# Side-chain replacements in a minibinder against a Nostoc DUF3368 protein

The binder covers a mostly helical surface of a DUF3368 domain-containing protein from Nostoc. Aromatic and aliphatic side chains make part of this surface hydrophobic, while serines, aspartates, lysines and arginines supply polar and charged groups.

Target sequence: MQIVLNSSPLIFLAKLSYLNQFIEYPDDFYIPQSVAEEISAKSDPASQTIQTLINTGKLQVRTSSLKTLLNSLNQRLGKGESEAIALGIELNADYILLDDSTARREAKRLGLSIKGTLAVIKKL

The minibinder has 77 residues and meets this surface with three helices and a loop.

Starting binder sequence: SKLVEKVAKAMKILIKRAVAVPGDDDEDEELQDAFSAAMKLFNKLDDEDQEKVVESIKKTLAKVIKKAKKKKALKNQ

All structures and binding effects described here come from computation rather than measurement. Each mutant is compared with the parent sequence, meaning the best design up to that point, and every replacement is in the binder.

## Lys69Trp

Tryptophan in place of Lys69, in helix 3, is predicted to be neutral. The lysine only grazes target Gln21, whereas the larger indole ring rests against it. This added contact brings no evident advantage, and the parent sequence stays as it is.

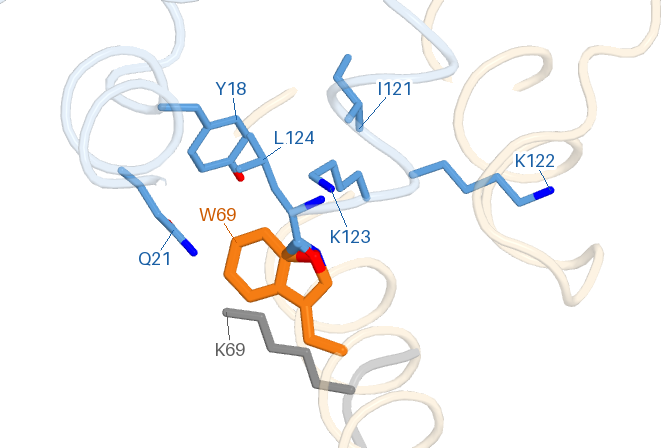
Tryptophan (orange) in place of Lys69 (gray), with target residues including Gln21 and Leu124 in blue. Here and below, any dashes link polar atoms that lie close in one sampled model; the description keeps to bonds found in a majority of the models.

## Phe35Leu, Lys58Thr and Ala62Phe

A mutant with leucine in place of Phe35, threonine in place of Lys58 and phenylalanine in place of Ala62 ranks lower. In helix 2, Phe35 lies against target Phe12, Thr117 and Leu118, of which leucine keeps only Leu118. In helix 3, threonine gives up the lysine's hydrogen bond to target Ser17 and most of its contact with Leu16, while Phe62 scarcely reaches target Tyr18. Either loss could contribute.

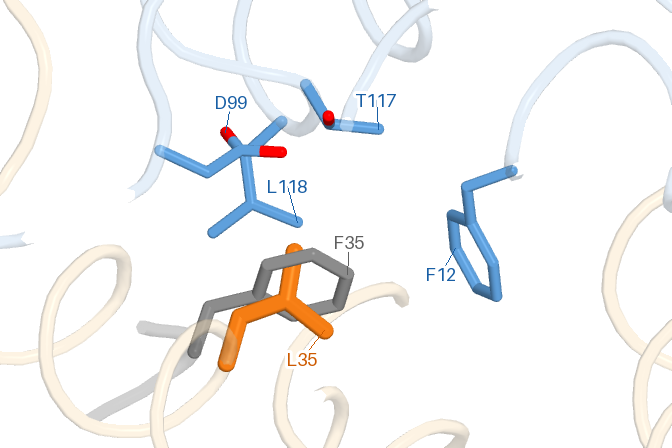
Leucine in place of Phe35, beside target Phe12, Thr117 and Leu118.

## Ile57Val

Valine in place of Ile57 leaves the ranking about the same. Shorter by one carbon, this helix 3 side chain keeps its contact with target Leu16 but no longer reaches Phe12. The small loss appears tolerable, though the replacement is not retained.

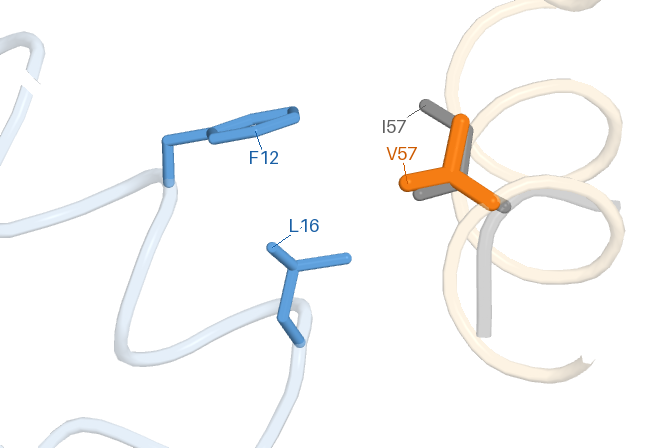
Valine in place of Ile57, with target Phe12 and Leu16.

## Phe35Asn, Leu61Gly and Ile65Trp

Together, asparagine in place of Phe35, glycine in place of Leu61 and tryptophan in place of Ile65 are predicted to be neutral. Asn35 retains only target Leu118. In helix 3, glycine loses the leucine's contacts with target Leu16 and Tyr18, and tryptophan merely brushes Tyr18 where isoleucine meets both Tyr18 and Leu124. The contacts do not explain why so much lost packing is tolerated. The parent sequence is unchanged.

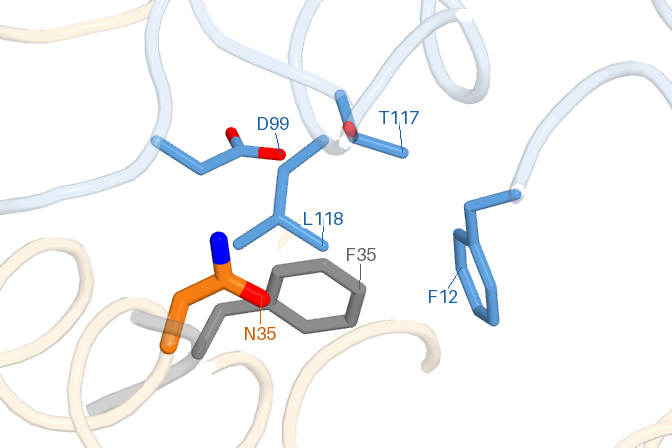
Asparagine in place of Phe35, near target Phe12, Thr117 and Leu118.

## Ile15Phe

With phenylalanine in place of Ile15, in helix 1, the mutant outperforms the parent sequence in silico. Isoleucine contacts only target Ile121, but the ring spans Phe12, Leu118 and Ile121, plausibly covering this hydrophobic patch more fully. Elsewhere, binder Leu31 gains contact with target Leu118 and binder Asp33 hydrogen-bonds to target Ser101, while binder Glu27 loses its contacts. Phe15 is carried forward.

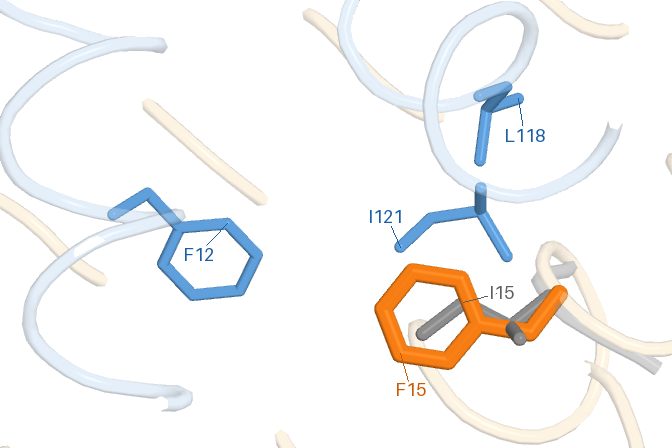
Phenylalanine in place of Ile15, with target Phe12, Leu118 and Ile121.

## Ala18Gln, Gln32Leu and Ser36Leu

The ranking hardly moves with glutamine in place of Ala18 and leucine in place of both Gln32 and Ser36. In helix 1, Gln18 keeps the alanine's contact with target Leu118, adds a hydrogen bond to its backbone and reaches Lys122. In helix 2, Leu32 stays against target Arg104, while Leu36 exchanges hydrogen bonds to target Asp99 and Ser101 for packing. Gains and losses may cancel, and none of these replacements is kept.

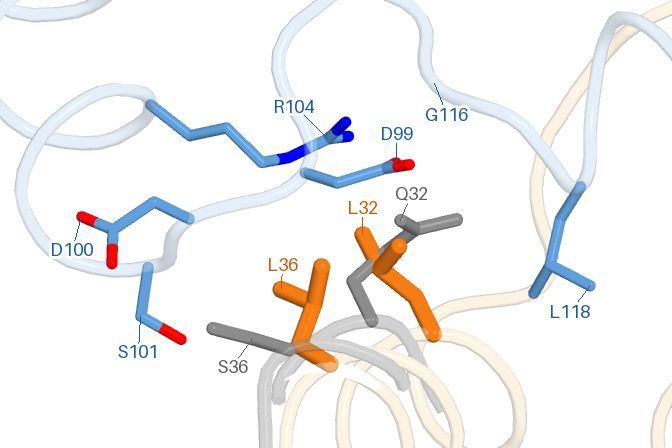
Leucines in place of Ser36 and Gln32, near target Asp99, Ser101 and Arg104.

## Asp25Gly, Phe35Gly and Gln50Asn

Glycine in place of both Asp25 and Phe35, with asparagine in place of Gln50, is predicted to be strongly deleterious. Removing the ring at position 35 forfeits packing against target Phe12, Asp99 and Thr117, and nearly all contact with Leu118. Loop position 25 remains marginal, and Asn50 in helix 3 gains a hydrogen bond to target Lys15. Because the earlier Asn35 mutant tolerates loss of the ring, the flexibility of the glycines may matter as well.

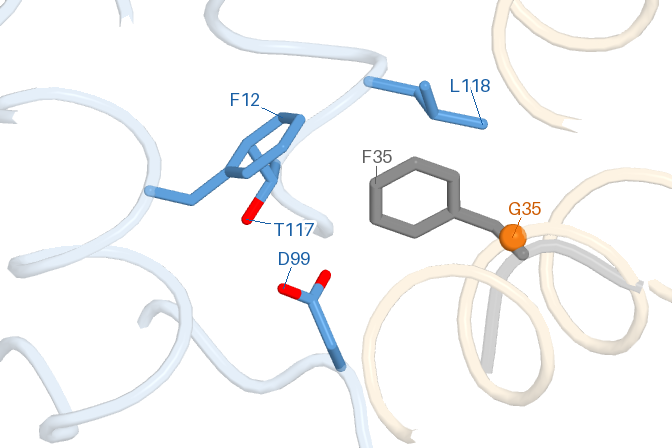
Glycine in place of Phe35, with target Phe12, Asp99, Thr117 and Leu118.

## Asp24Ala, Asn43Phe and Glu48Lys

The mutant carrying alanine in place of Asp24, phenylalanine in place of Asn43 and lysine in place of Glu48 ranks higher. In helix 2, Asn43 only skims target Ser8, whereas phenylalanine settles against Ser8, Ile11 and Phe12, a largely nonpolar site suited to a ring. Positions 24, in the loop, and 48, in helix 3, have no persistent target contact before or after, making Phe43 the likeliest contributor. All three replacements enter the parent sequence.

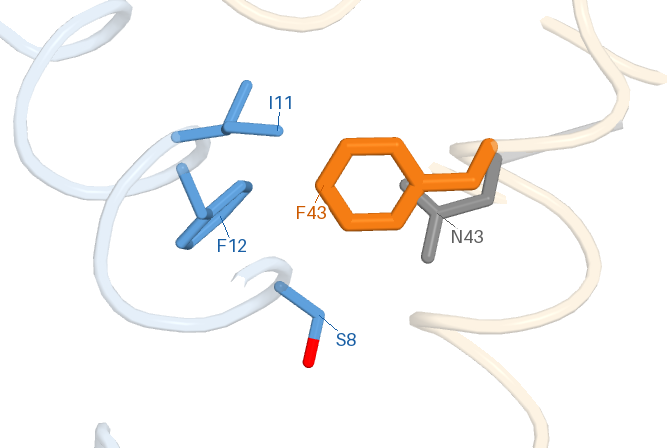
Phenylalanine in place of Asn43, beside target Ser8, Ile11 and Phe12.

## Ala18Glu

Glutamate in place of Ala18 underperforms in silico. It keeps the alanine's contact with target Leu118 and reaches Lys122 without forming a salt bridge. In the binder loop, Asp25 loses contact with target Leu118, and Asp26 loses its salt bridge to target Lys115. Since the similarly sized glutamine is tolerated in an earlier combination, charge beside a hydrophobic residue seems a likelier cause than bulk.

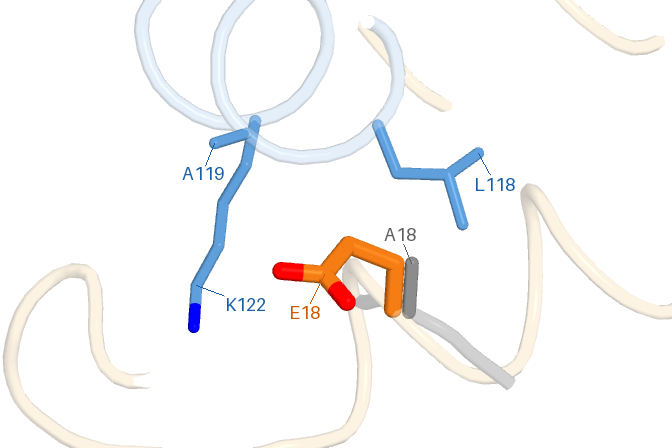
Glutamate in place of Ala18, with target Leu118, Ala119 and Lys122.

## Ala18Glu, Glu51Asp and Ala62Pro

Combining glutamate in place of Ala18 with aspartate in place of Glu51 and proline in place of Ala62 gives a mutant that ranks lower. Glu18 again lies against target Leu118. In helix 3, Asp51 gains only a faint contact with target Lys15, and position 62 stays at the fringe of target Tyr18. Proline may distort the helix, but Glu18 alone already lowers the ranking.

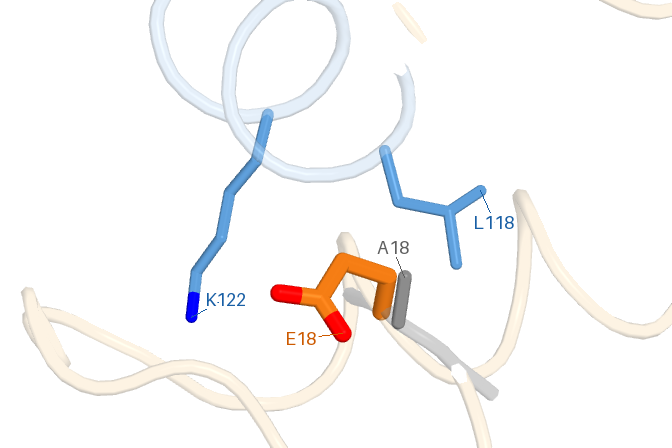
Glutamate in place of Ala18, near target Leu118 and Lys122.

## Val21Asn, Ile57Val and Lys58Arg

Asparagine in place of Val21, valine in place of Ile57 and arginine in place of Lys58 are jointly predicted to be deleterious. Loop position 21 still grazes target Lys122, and position 57 still meets target Leu16. Arg58 adds a hydrogen bond to the backbone of target Lys15, where the parent's lysine has no lasting contact. These local changes do not explain the decline, although binder Asp25 and Asp26 also lose contacts.

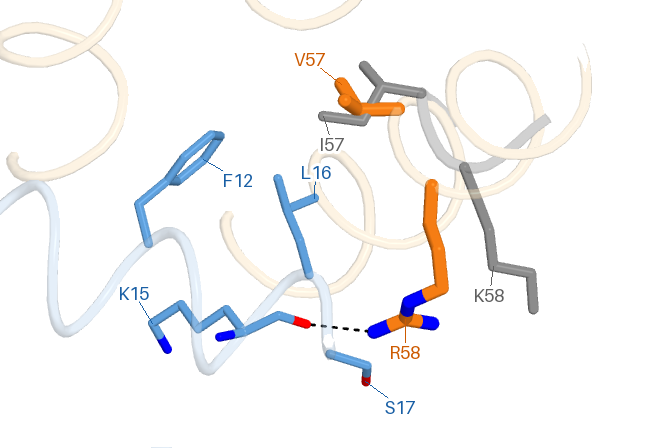
Arginine in place of Lys58 and valine in place of Ile57, near target Lys15 and Leu16.

## Phe43Asn

Restoring asparagine in place of Phe43 makes the design rank lower. Packing against target Ser8, Ile11 and Phe12 shrinks to a glancing contact with Ser8. Because binder Ala24 and Lys48 remain, this mutant isolates the predicted benefit of the phenylalanine, which probably comes from burying nonpolar surface.

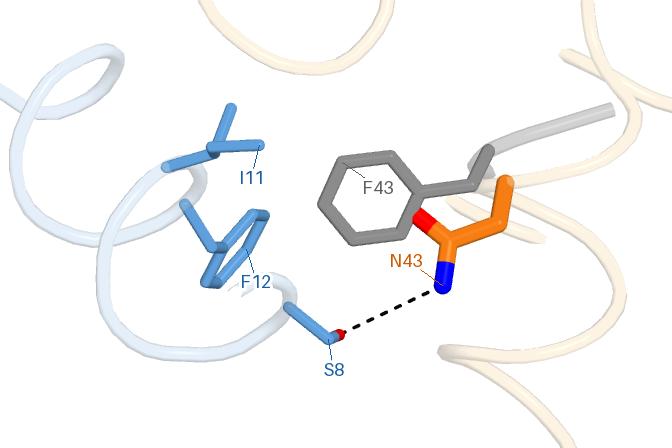
Asparagine in place of Phe43, with target Ser8, Ile11 and Phe12.

## Gln32Glu, Phe43Lys and Lys69Leu

With glutamate in place of Gln32, lysine in place of Phe43 and leucine in place of Lys69, the mutant ranks far lower. Glu32 adds a salt bridge to the existing contact with target Arg104, but brings negative charge close to target Asp99. Lys43 loses the ring's packing, and Leu69 loses contacts that are already faint. Removing Phe43 probably accounts for part of the drop, and repulsion may deepen it.

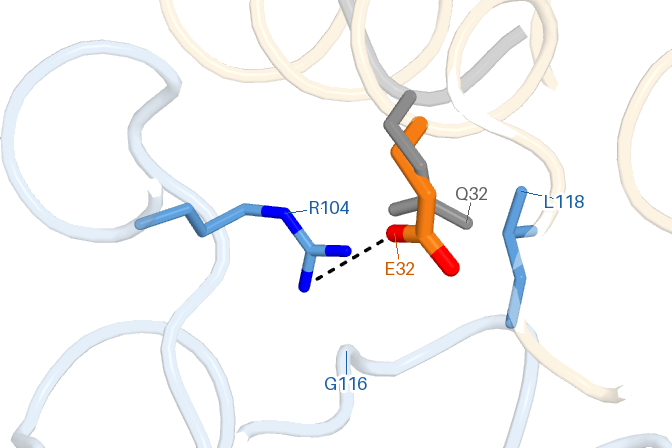
Glutamate in place of Gln32, with target Arg104, Gly116 and Leu118.

## Asp33Glu, Lys40Asp and Phe42Thr

A mutant with glutamate in place of Asp33, aspartate in place of Lys40 and threonine in place of Phe42 underperforms by a wide margin in silico. All three lie in helix 2. Glu33 keeps the charge but loses the hydrogen bond to target Ser101 and the salt bridge to Arg105. Asp40 turns a salt bridge with target Asp100 into a pairing of like charges, and Thr42 loses the ring's contacts with target Phe12 and Lys15. Their individual costs cannot be separated.

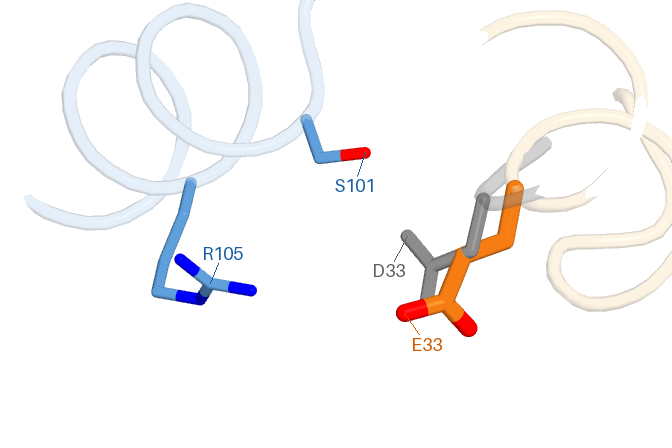
Glutamate in place of Asp33, beside target Ser101 and Arg105.

## Phe15Val, Val21Ser and Ile57Val

Valine in place of both Phe15 and Ile57, with serine in place of Val21, is predicted to be neutral. Val15 loses target Phe12 and only brushes Leu118 and Ile121, while contacts at binder positions 21 and 57 are unchanged. Given the earlier gain from Phe15, the contacts leave this result unexplained, and the ring appears dispensable in this combination. The parent sequence keeps Phe15.

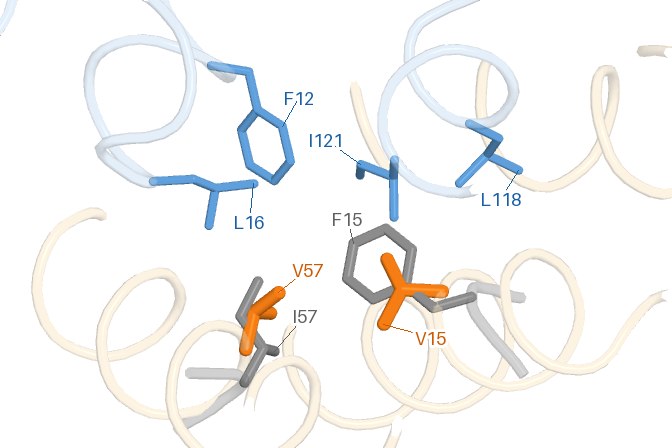
Valines in place of Phe15 and Ile57, with target Phe12, Leu16, Leu118 and Ile121.

## Ala18Gly, Phe42Leu and Phe43Tyr

Glycine in place of Ala18, leucine in place of Phe42 and tyrosine in place of Phe43 produce a mutant that ranks much lower. Gly18 loses most contact with target Leu118, and Leu42 keeps target Phe12 but not Lys15. Tyr43 hydrogen-bonds to the backbone of target Ser8 and Phe12 and still packs against Ser8 and Ile11, though no longer against Phe12. The new bonds apparently fail to offset thinner packing or a more flexible helix 1.

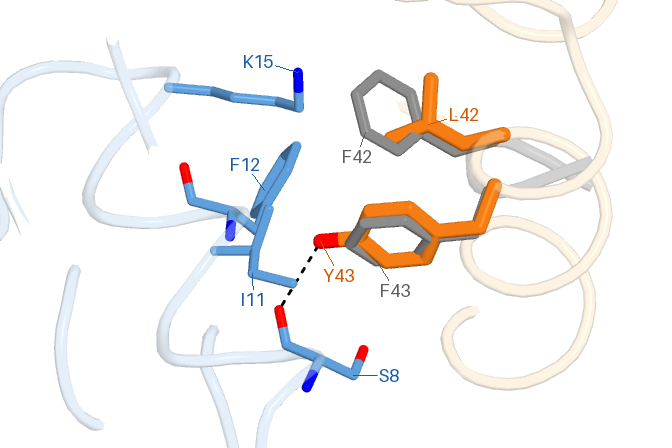
Tyrosine in place of Phe43 and leucine in place of Phe42, near target Ser8, Ile11, Phe12 and Lys15.

## Met39Arg

Arginine in place of Met39, in helix 2, is predicted to be deleterious. Methionine lies against target Ser8 and Phe12. Arginine keeps Phe12, leaves Ser8 and reaches target Asp99 and Asp100, forming a salt bridge with the latter. The cost of partly burying a charge beside an aromatic ring may exceed what the salt bridge returns.

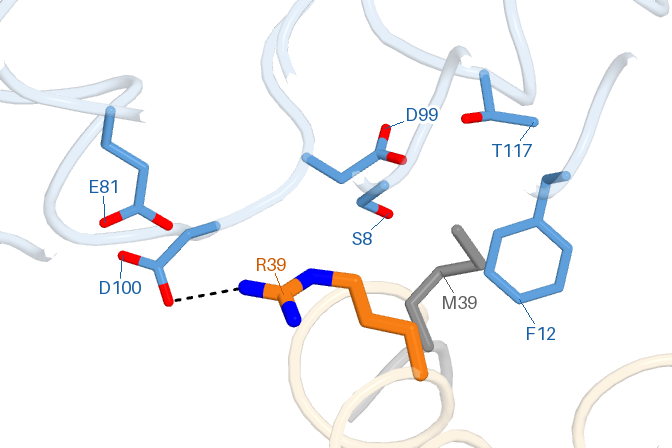
Arginine in place of Met39, with target Ser8, Phe12, Asp99 and Asp100.

## The final design

The best design overall has phenylalanine in place of both Ile15 and Asn43, alanine in place of Asp24 and lysine in place of Glu48. It ranks far higher than the starting sequence, and its interface is predicted with confidence.

Final binder sequence: SKLVEKVAKAMKILFKRAVAVPGADDEDEELQDAFSAAMKLFFKLDDKDQEKVVESIKKTLAKVIKKAKKKKALKNQ

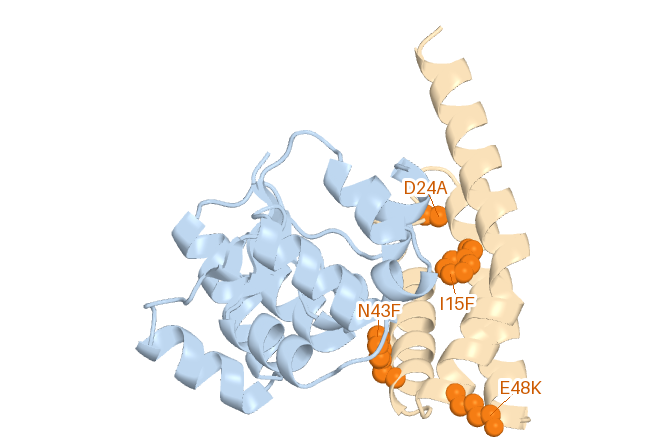
The final complex, with the target pale blue, the binder pale orange and side chains that differ from the start as orange spheres.

## What the target wants from a binder

The predictions favor broad nonpolar coverage of target Ile11, Phe12, Leu118 and Ile121. Phenylalanine at binder position 43 has the clearest support, since every mutant that replaces it ranks lower. Phenylalanine also outranks isoleucine at position 15, although valine is tolerated there in one combination. Uncharged Ala18 and Met39 each outrank a charged replacement, while support for Phe35 and Phe42 comes only from combined changes. Aliphatic residues at binder positions 57, 61 and 65 cover target Leu16 and Tyr18 but appear more forgiving.

On the polar surface, the favored design pairs binder Asp33 with target Ser101 and Arg105, and binder Lys40 with target Asp100, suggesting a short acidic side chain at 33 and a basic one at 40. The predictions argue against glutamate at 18, arginine at 39 and asparagine at 43, and less directly against glycine at 18 or 35 and acidic groups close to target Asp99 or Asp100. They do not favor giving up the nonpolar packing around target Phe12 for an extra hydrogen bond or salt bridge.